# Design review: a minibinder against a bacterial DUF2249 domain-containing protein

The binder covers a mostly helical surface of its target, a bacterial DUF2249 domain-containing protein. Methionine, proline and leucine side chains form a nonpolar patch, bordered by histidines, glutamines, aspartates and an arginine.

Target sequence: MMTETVLDLRATPPQERHPTVFGTFDHLKAGESFTLVNDHDPMPLHLQFDMNRTGTFEWLTLEKGPEVWRVRVSKVEGSGNCCGGCGG

Starting binder, 92 residues: SDEEILRVIKEIVEILVEKGKKAAINRLEEILGQPYSSNVLKVANFIIKMIREDDDPREVLKQLRYLVEETFPPSDPLAKEVLRLIDEALAQ

Folding the sequences together gives this model.
Amino acid sequence: MMTETVLDLRATPPQERHPTVFGTFDHLKAGESFTLVNDHDPMPLHLQFDMNRTGTFEWLTLEKGPEVWRVRVSKVEGSGNCCGGCGG
Amino acid sequence: SDEEILRVIKEIVEILVEKGKKAAINRLEEILGQPYSSNVLKVANFIIKMIREDDDPREVLKQLRYLVEETFPPSDPLAKEVLRLIDEALAQ
Repeated sequence: MMTETVLDLRATPPQERHPTVFGTFDHLKAGESFTLVNDHDPMPLHLQFDMNRTGTFEWLTLEKGPEVWRVRVSKVEGSGNCCGGCGG
Repeated sequence: SDEEILRVIKEIVEILVEKGKKAAINRLEEILGQPYSSNVLKVANFIIKMIREDDDPREVLKQLRYLVEETFPPSDPLAKEVLRLIDEALAQ
């Protein structure tokens, strides 16, 4: 039983995938995650996260095709939240 | 910039079609050693990974097509040109 949000991009037009995924990511609290489901390696989104959200996420491939890719995208603790007293 | 990234992708598509995977990797490694923007270098690294993980150049071309289609506006004329080149290569 999974409590994480699942975004199935296979039915989403390519131009809408970016806003949908980044909207979901930006809504996440630190430590939260969601799962992408796609019909190809979601490498373009991975690159966009690297370019536009550098250092704020983790990218974990759960399933590699060839028909279905599943990737967990997580918002990391240091991504703009205040972790009082945790700094080194 | 978007233009630099698209120029790199276009060049790699041409090399993959004409010279094969090894030549494409060699070119990408040259790019990584030059003072391109961090986004260009990130793209070059991803393409190298793609090529190394797939034996089939057609799969690499399909992944490059997804990259261009999903990363750049459909109205960008350079993006349209790169997609056209990939589609021509896949039709062969």

Binder helix 3 lies along the target from Met43 to Met51. Helix 4 covers target His40 and Pro44 and reaches Pro14 and Arg17. All structures and outcomes here are computed predictions, untested by experiment.

Each variant mutates the template, the best binder so far, and replaces it only if predicted to be better.

## 1. p.Lys42Trp

Per the prediction, p.Lys42Trp appears to compromise binding severely. In helix 3, binder Lys42 rests against target Asp50 and hydrogen-bonds to its backbone. With tryptophan, the binder cannot be placed reliably, perhaps because a bulky ring cannot reproduce lysine's flexible reach.

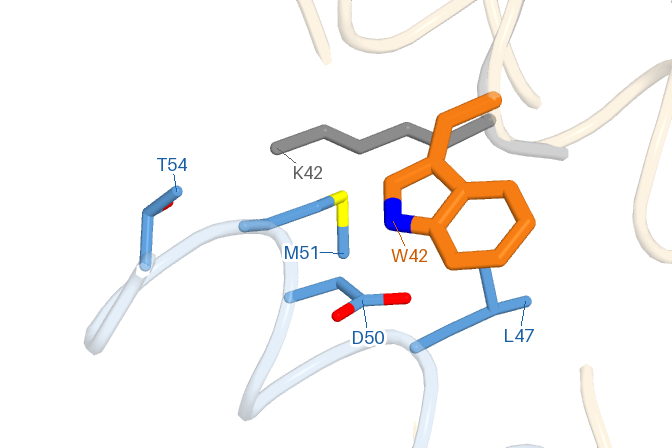
p.Lys42Trp is overlaid on the template's pose, with the old side chain gray, the new one orange, and target Leu47, Asp50, Met51 and Thr54 blue. The close-ups each come from a single predicted structure, whose polar contacts are dashed; the text follows the consensus of the predictions, so the two can differ.

## 2. p.Tyr66Phe

With p.Tyr66Phe, the binder is predicted to hold the target about as tightly. Either ring at this helix 4 position lies against target His40, so the hydroxyl seems dispensable. The template keeps tyrosine.

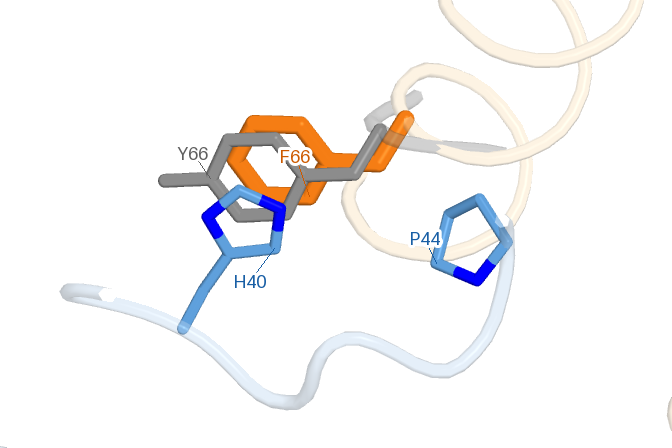
p.Tyr66Phe is shown with target His40 and Pro44.

## 3. p.Ile5Leu/p.Glu70Tyr

As a result of p.Ile5Leu/p.Glu70Tyr, predicted affinity decreases. Binder Ile5 in helix 1 only grazes target Met51, whereas Glu70 in helix 4 forms a salt bridge with target Arg17 and a hydrogen bond to His40. The variant has no dependable docked arrangement. Losing the carboxylate is the likelier cause, though neither mutation is tested alone.

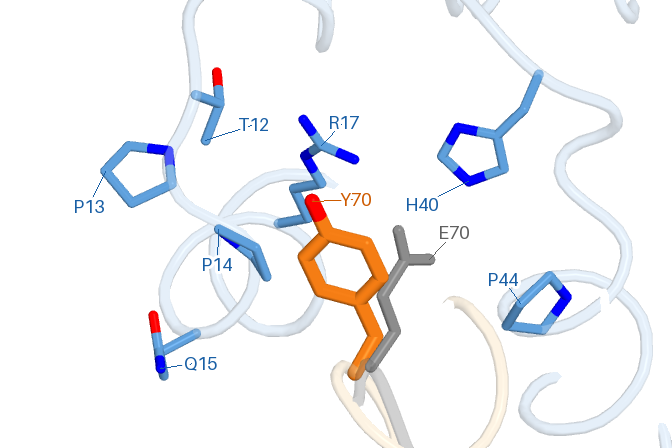
p.Glu70Tyr is overlaid on the template's pose near target Pro14, Arg17, His40 and Pro44.

## 4. p.Val43Ala

Against the template, p.Val43Ala likely wins on predicted binding. Both side chains reach from helix 3 to target Leu47, so the contacts do not explain the gain. Alanine's smaller size or greater helix propensity may help. Ala43 enters the template.

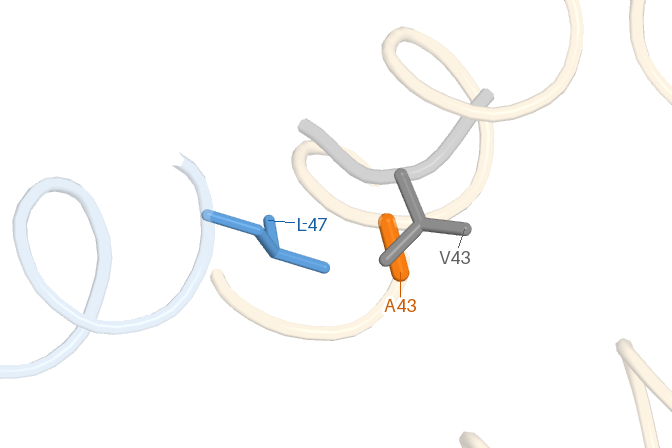
p.Val43Ala is shown with target Leu47.

## 5. p.Gln63Met/p.Tyr66His

The p.Gln63Met/p.Tyr66His variant is expected to be better able to bind the target. In helix 4, binder Gln63 merely brushes target His40 and Asp41, while methionine settles against both and against target Met43. Binder His66 keeps tyrosine's contact with His40, and binder Thr71 leaves target Gln48. Fuller packing plausibly helps, but this comparison cannot divide the credit. Both mutations carry forward.

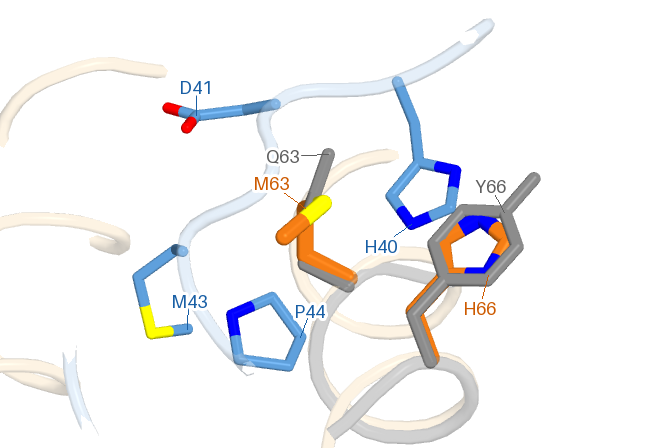
p.Gln63Met/p.Tyr66His is shown with target His40, Asp41, Met43 and Pro44.

## 6. p.Glu53Trp/p.Met63Trp

The thing to know about p.Glu53Trp/p.Met63Trp is that it greatly weakens the modelled interaction. Replacing Glu53 in helix 3 removes a like charge near target Asp41, but the tryptophan only skims target Lys64. Binder Trp63 keeps Asp41 while losing His40 and Met43, and binder Lys42 and Phe46 also shed contacts. Either large ring may fit poorly enough to outweigh any electrostatic relief.

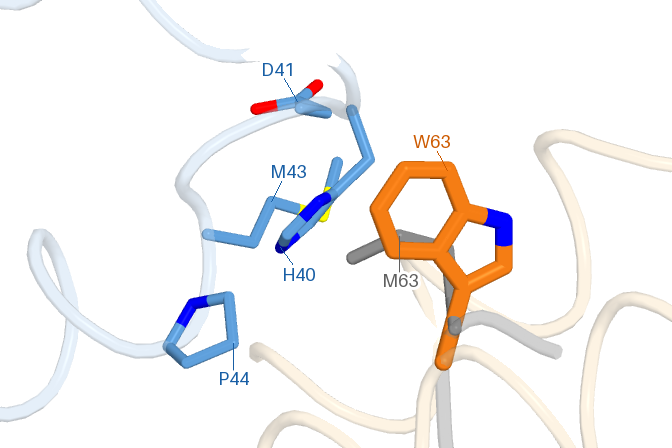
p.Met63Trp is shown with target His40, Asp41, Met43 and Pro44.

## 7. p.Met63Gln

Per the prediction, p.Met63Gln appears to compromise binding. Close packing on target His40, Asp41 and Met43 fades to glancing contact. Because binder His66 stays, this reversion isolates methionine's benefit, which probably comes from a flexible, nonpolar chain conforming to the surface.

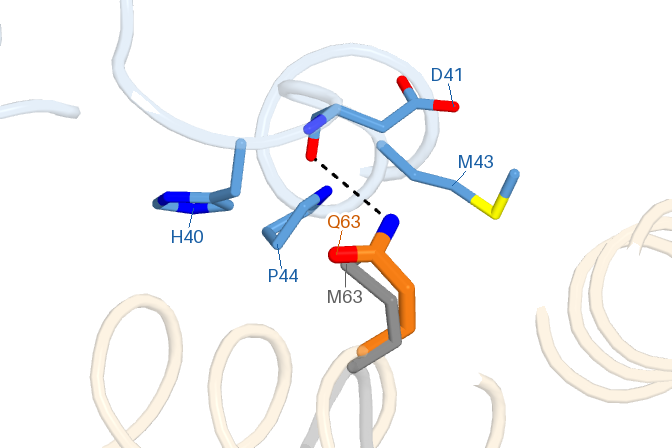
p.Met63Gln is shown with target His40, Asp41, Met43 and Pro44.

## 8. p.His66Asn

With p.His66Asn, the binder is predicted to hold the target less tightly. Histidine lies against target His40, whereas asparagine hardly reaches His40 or Pro44. Binder Met63 also loses its packing on target His40 and Asp41, suggesting that the ring supports its helical neighbour.

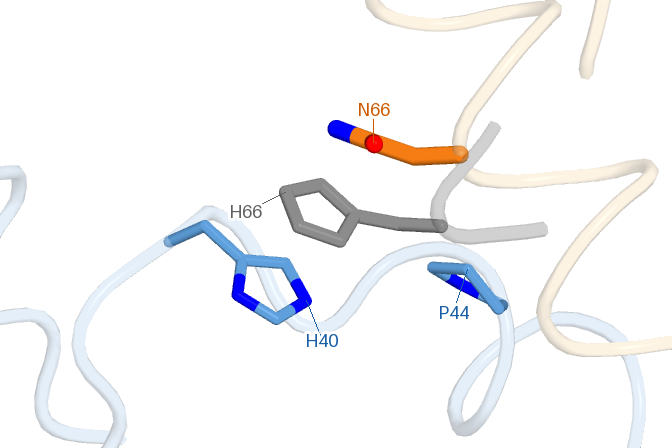
p.His66Asn is shown with target His40 and Pro44.

## 9. p.Ala43Leu/p.Glu69Arg

As a result of p.Ala43Leu/p.Glu69Arg, computed affinity falls. Although larger, leucine trades alanine's close contact with target Leu47 for faint ones with Leu47 and Met51. In helix 4, binder Glu69 rests on target Pro14 and makes a backbone hydrogen bond to Gln15, while arginine only grazes Pro14. Added bulk or reversed charge could be responsible.

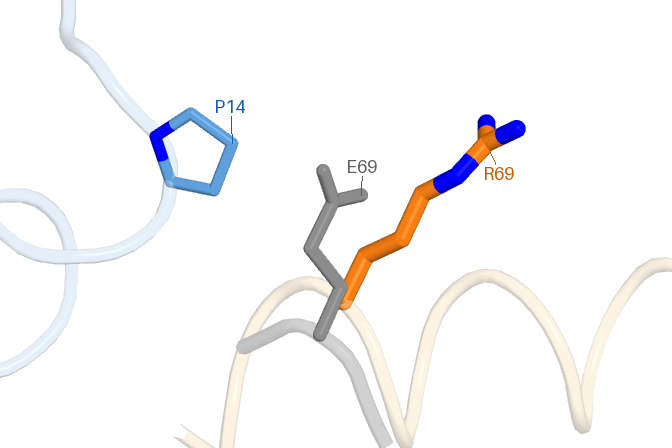
p.Glu69Arg is shown with target Pro14.

## 10. p.Lys42Asn/p.Pro74Leu

Against the template, p.Lys42Asn/p.Pro74Leu likely loses on predicted binding. Asparagine still meets target Met51 but lacks lysine's hydrogen bonds to target Thr54 and the Asp50 backbone. Binder loop position 74 touches target Gln15 either way, while binder Ala43 and Glu70 lose some packing. Asparagine's shorter reach is a plausible cause, though removing proline may also loosen the loop.

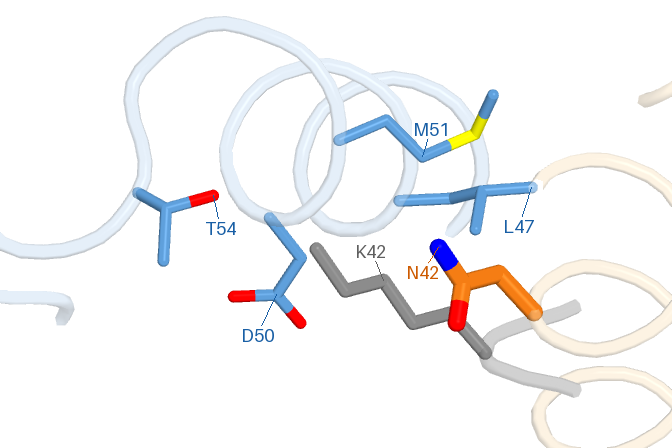
p.Lys42Asn is shown with target Leu47, Asp50, Met51 and Thr54.

## 11. p.His66Arg

The p.His66Arg variant is expected to be far less able to bind the target. Arginine retains contact with target His40, but binder Met63 loses it. A long, charged chain may disturb that packing, although the contacts hardly explain so large a drop.

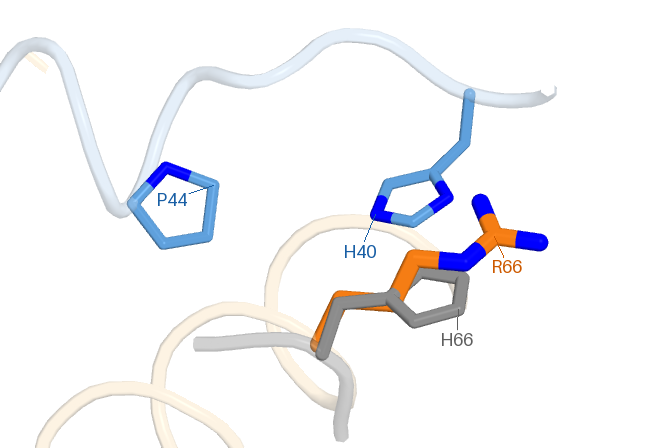
p.His66Arg is shown with target His40 and Pro44.

## 12. p.Leu67His

The main point about p.Leu67His is that it sharply weakens the modelled interaction. Binder Leu67 in helix 4 sits on target Pro44, whereas histidine just brushes target Gln48. The binder shifts: its Phe46 finds new partners, its Asn39 leaves target Met51, and its Lys42 leaves target Asp50. A polar ring seems poorly tolerated on this nonpolar patch.

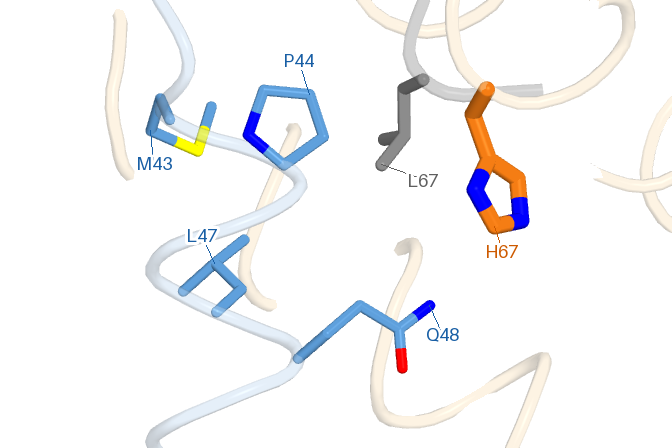
p.Leu67His is shown with target Met43, Pro44, Leu47 and Gln48.

## 13. p.Phe46Lys

Per the prediction, p.Phe46Lys appears to boost binding. In helix 3, phenylalanine lies across target Met43, His46, Leu47 and Asp50. Lysine keeps the packing on Met43, His46 and Leu47 and forms a salt bridge with Asp50. Binder Thr71 also gains a hydrogen bond to target Gln48. A hydrocarbon stem with a positive tip apparently suits a nonpolar patch with an acidic edge. Lys46 joins the template.

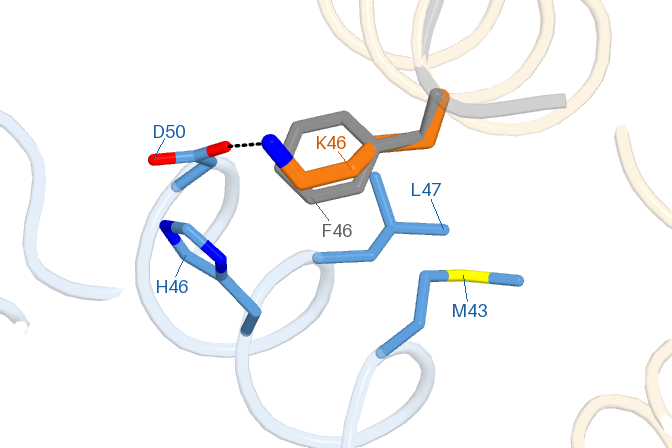
p.Phe46Lys is shown with target Met43, His46, Leu47 and Asp50.

## 14. p.Asn39His/p.Lys46Phe

With p.Asn39His/p.Lys46Phe, the binder is predicted to hold the target less tightly. Position 39 in helix 3 still meets target Met51, but the salt bridge to target Asp50 disappears, as does binder Thr71's hydrogen bond. The reversion probably suffices to explain the loss, leaving histidine's effect unknown.

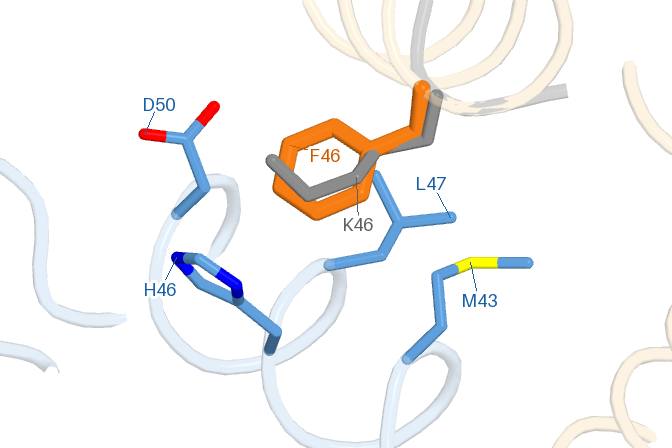
p.Lys46Phe is shown with target Met43, His46, Leu47 and Asp50.

## 15. p.Asn39Ser

As a result of p.Asn39Ser, predicted affinity drops steeply. Serine touches target Met51 as asparagine does, and binder Met63 even gains contact with target Pro44. The contacts leave this result unexplained.

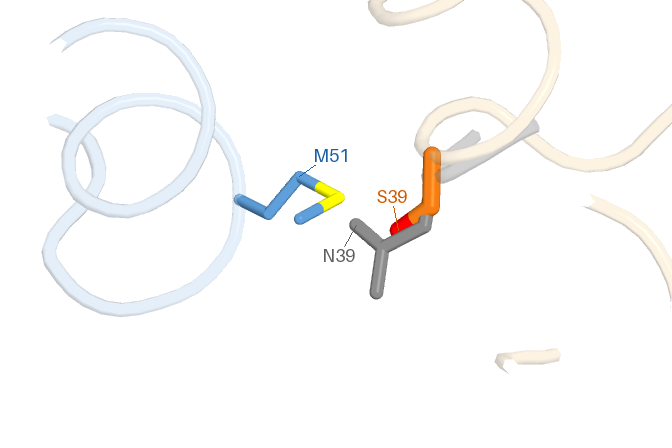
p.Asn39Ser is shown with target Met51.

## 16. p.Thr71Met

Against the template, p.Thr71Met likely ties on predicted binding. In helix 4, threonine touches and hydrogen-bonds to target Gln48, while methionine spreads over target Leu47, Gln48 and Met51. Broader packing may offset the lost bond. The template keeps threonine.

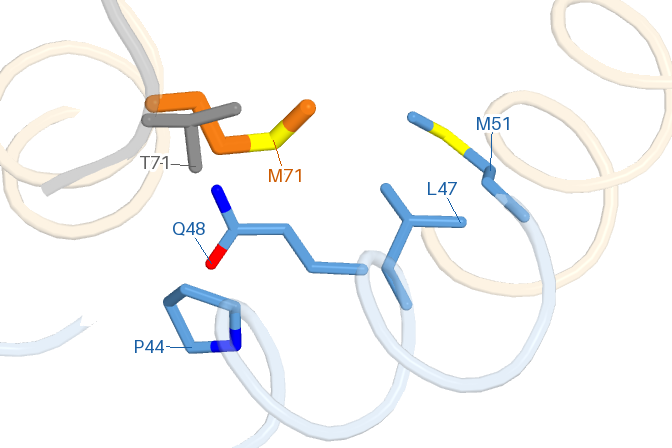
p.Thr71Met is shown with target Pro44, Leu47, Gln48 and Met51.

## The resulting design

The best design is p.Val43Ala/p.Phe46Lys/p.Gln63Met/p.Tyr66His, reached in variant 13. It is predicted to bind far better than the starting binder, with a confidently modelled interface.

Final sequence: SDEEILRVIKEIVEILVEKGKKAAINRLEEILGQPYSSNVLKAANKIIKMIREDDDPREVLKMLRHLVEETFPPSDPLAKEVLRLIDEALAQ

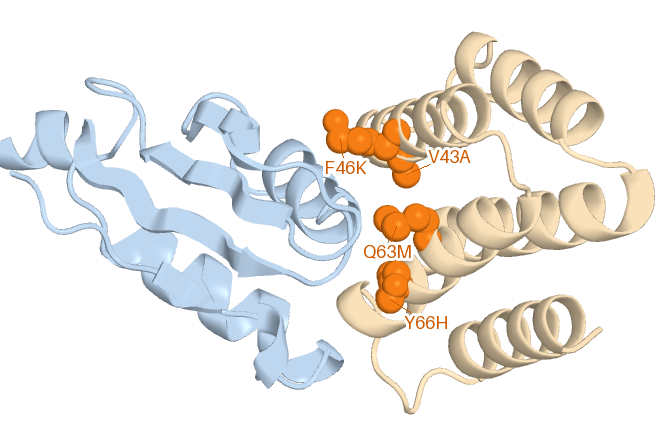
The final complex shows the target in pale blue, the binder in pale orange, and side chains changed from the start as orange spheres.

## What this target wants

On binder helix 3, the predictions favor lysines at 42 and 46: the first reaches target Thr54 and the Asp50 backbone, and the second crosses the nonpolar patch to pair with Asp50's charge. They also favor a small alanine at 43 against target Leu47, and asparagine over serine at 39 beside target Met51.

On helix 4, they favor flexible methionine at 63 and a ring at 66 around target His40, with nonpolar leucine at 67 on target Pro44. Binder Glu70, paired with target Arg17, and Glu69 appear worth keeping, though that evidence comes from double mutants. Position 71 accepts either threonine's hydrogen bond or methionine's packing.

The predictions argue against tryptophan at binder position 42, glutamine at 63, asparagine or arginine at 66, histidine at 67, and tryptophans at 53 and 63 together.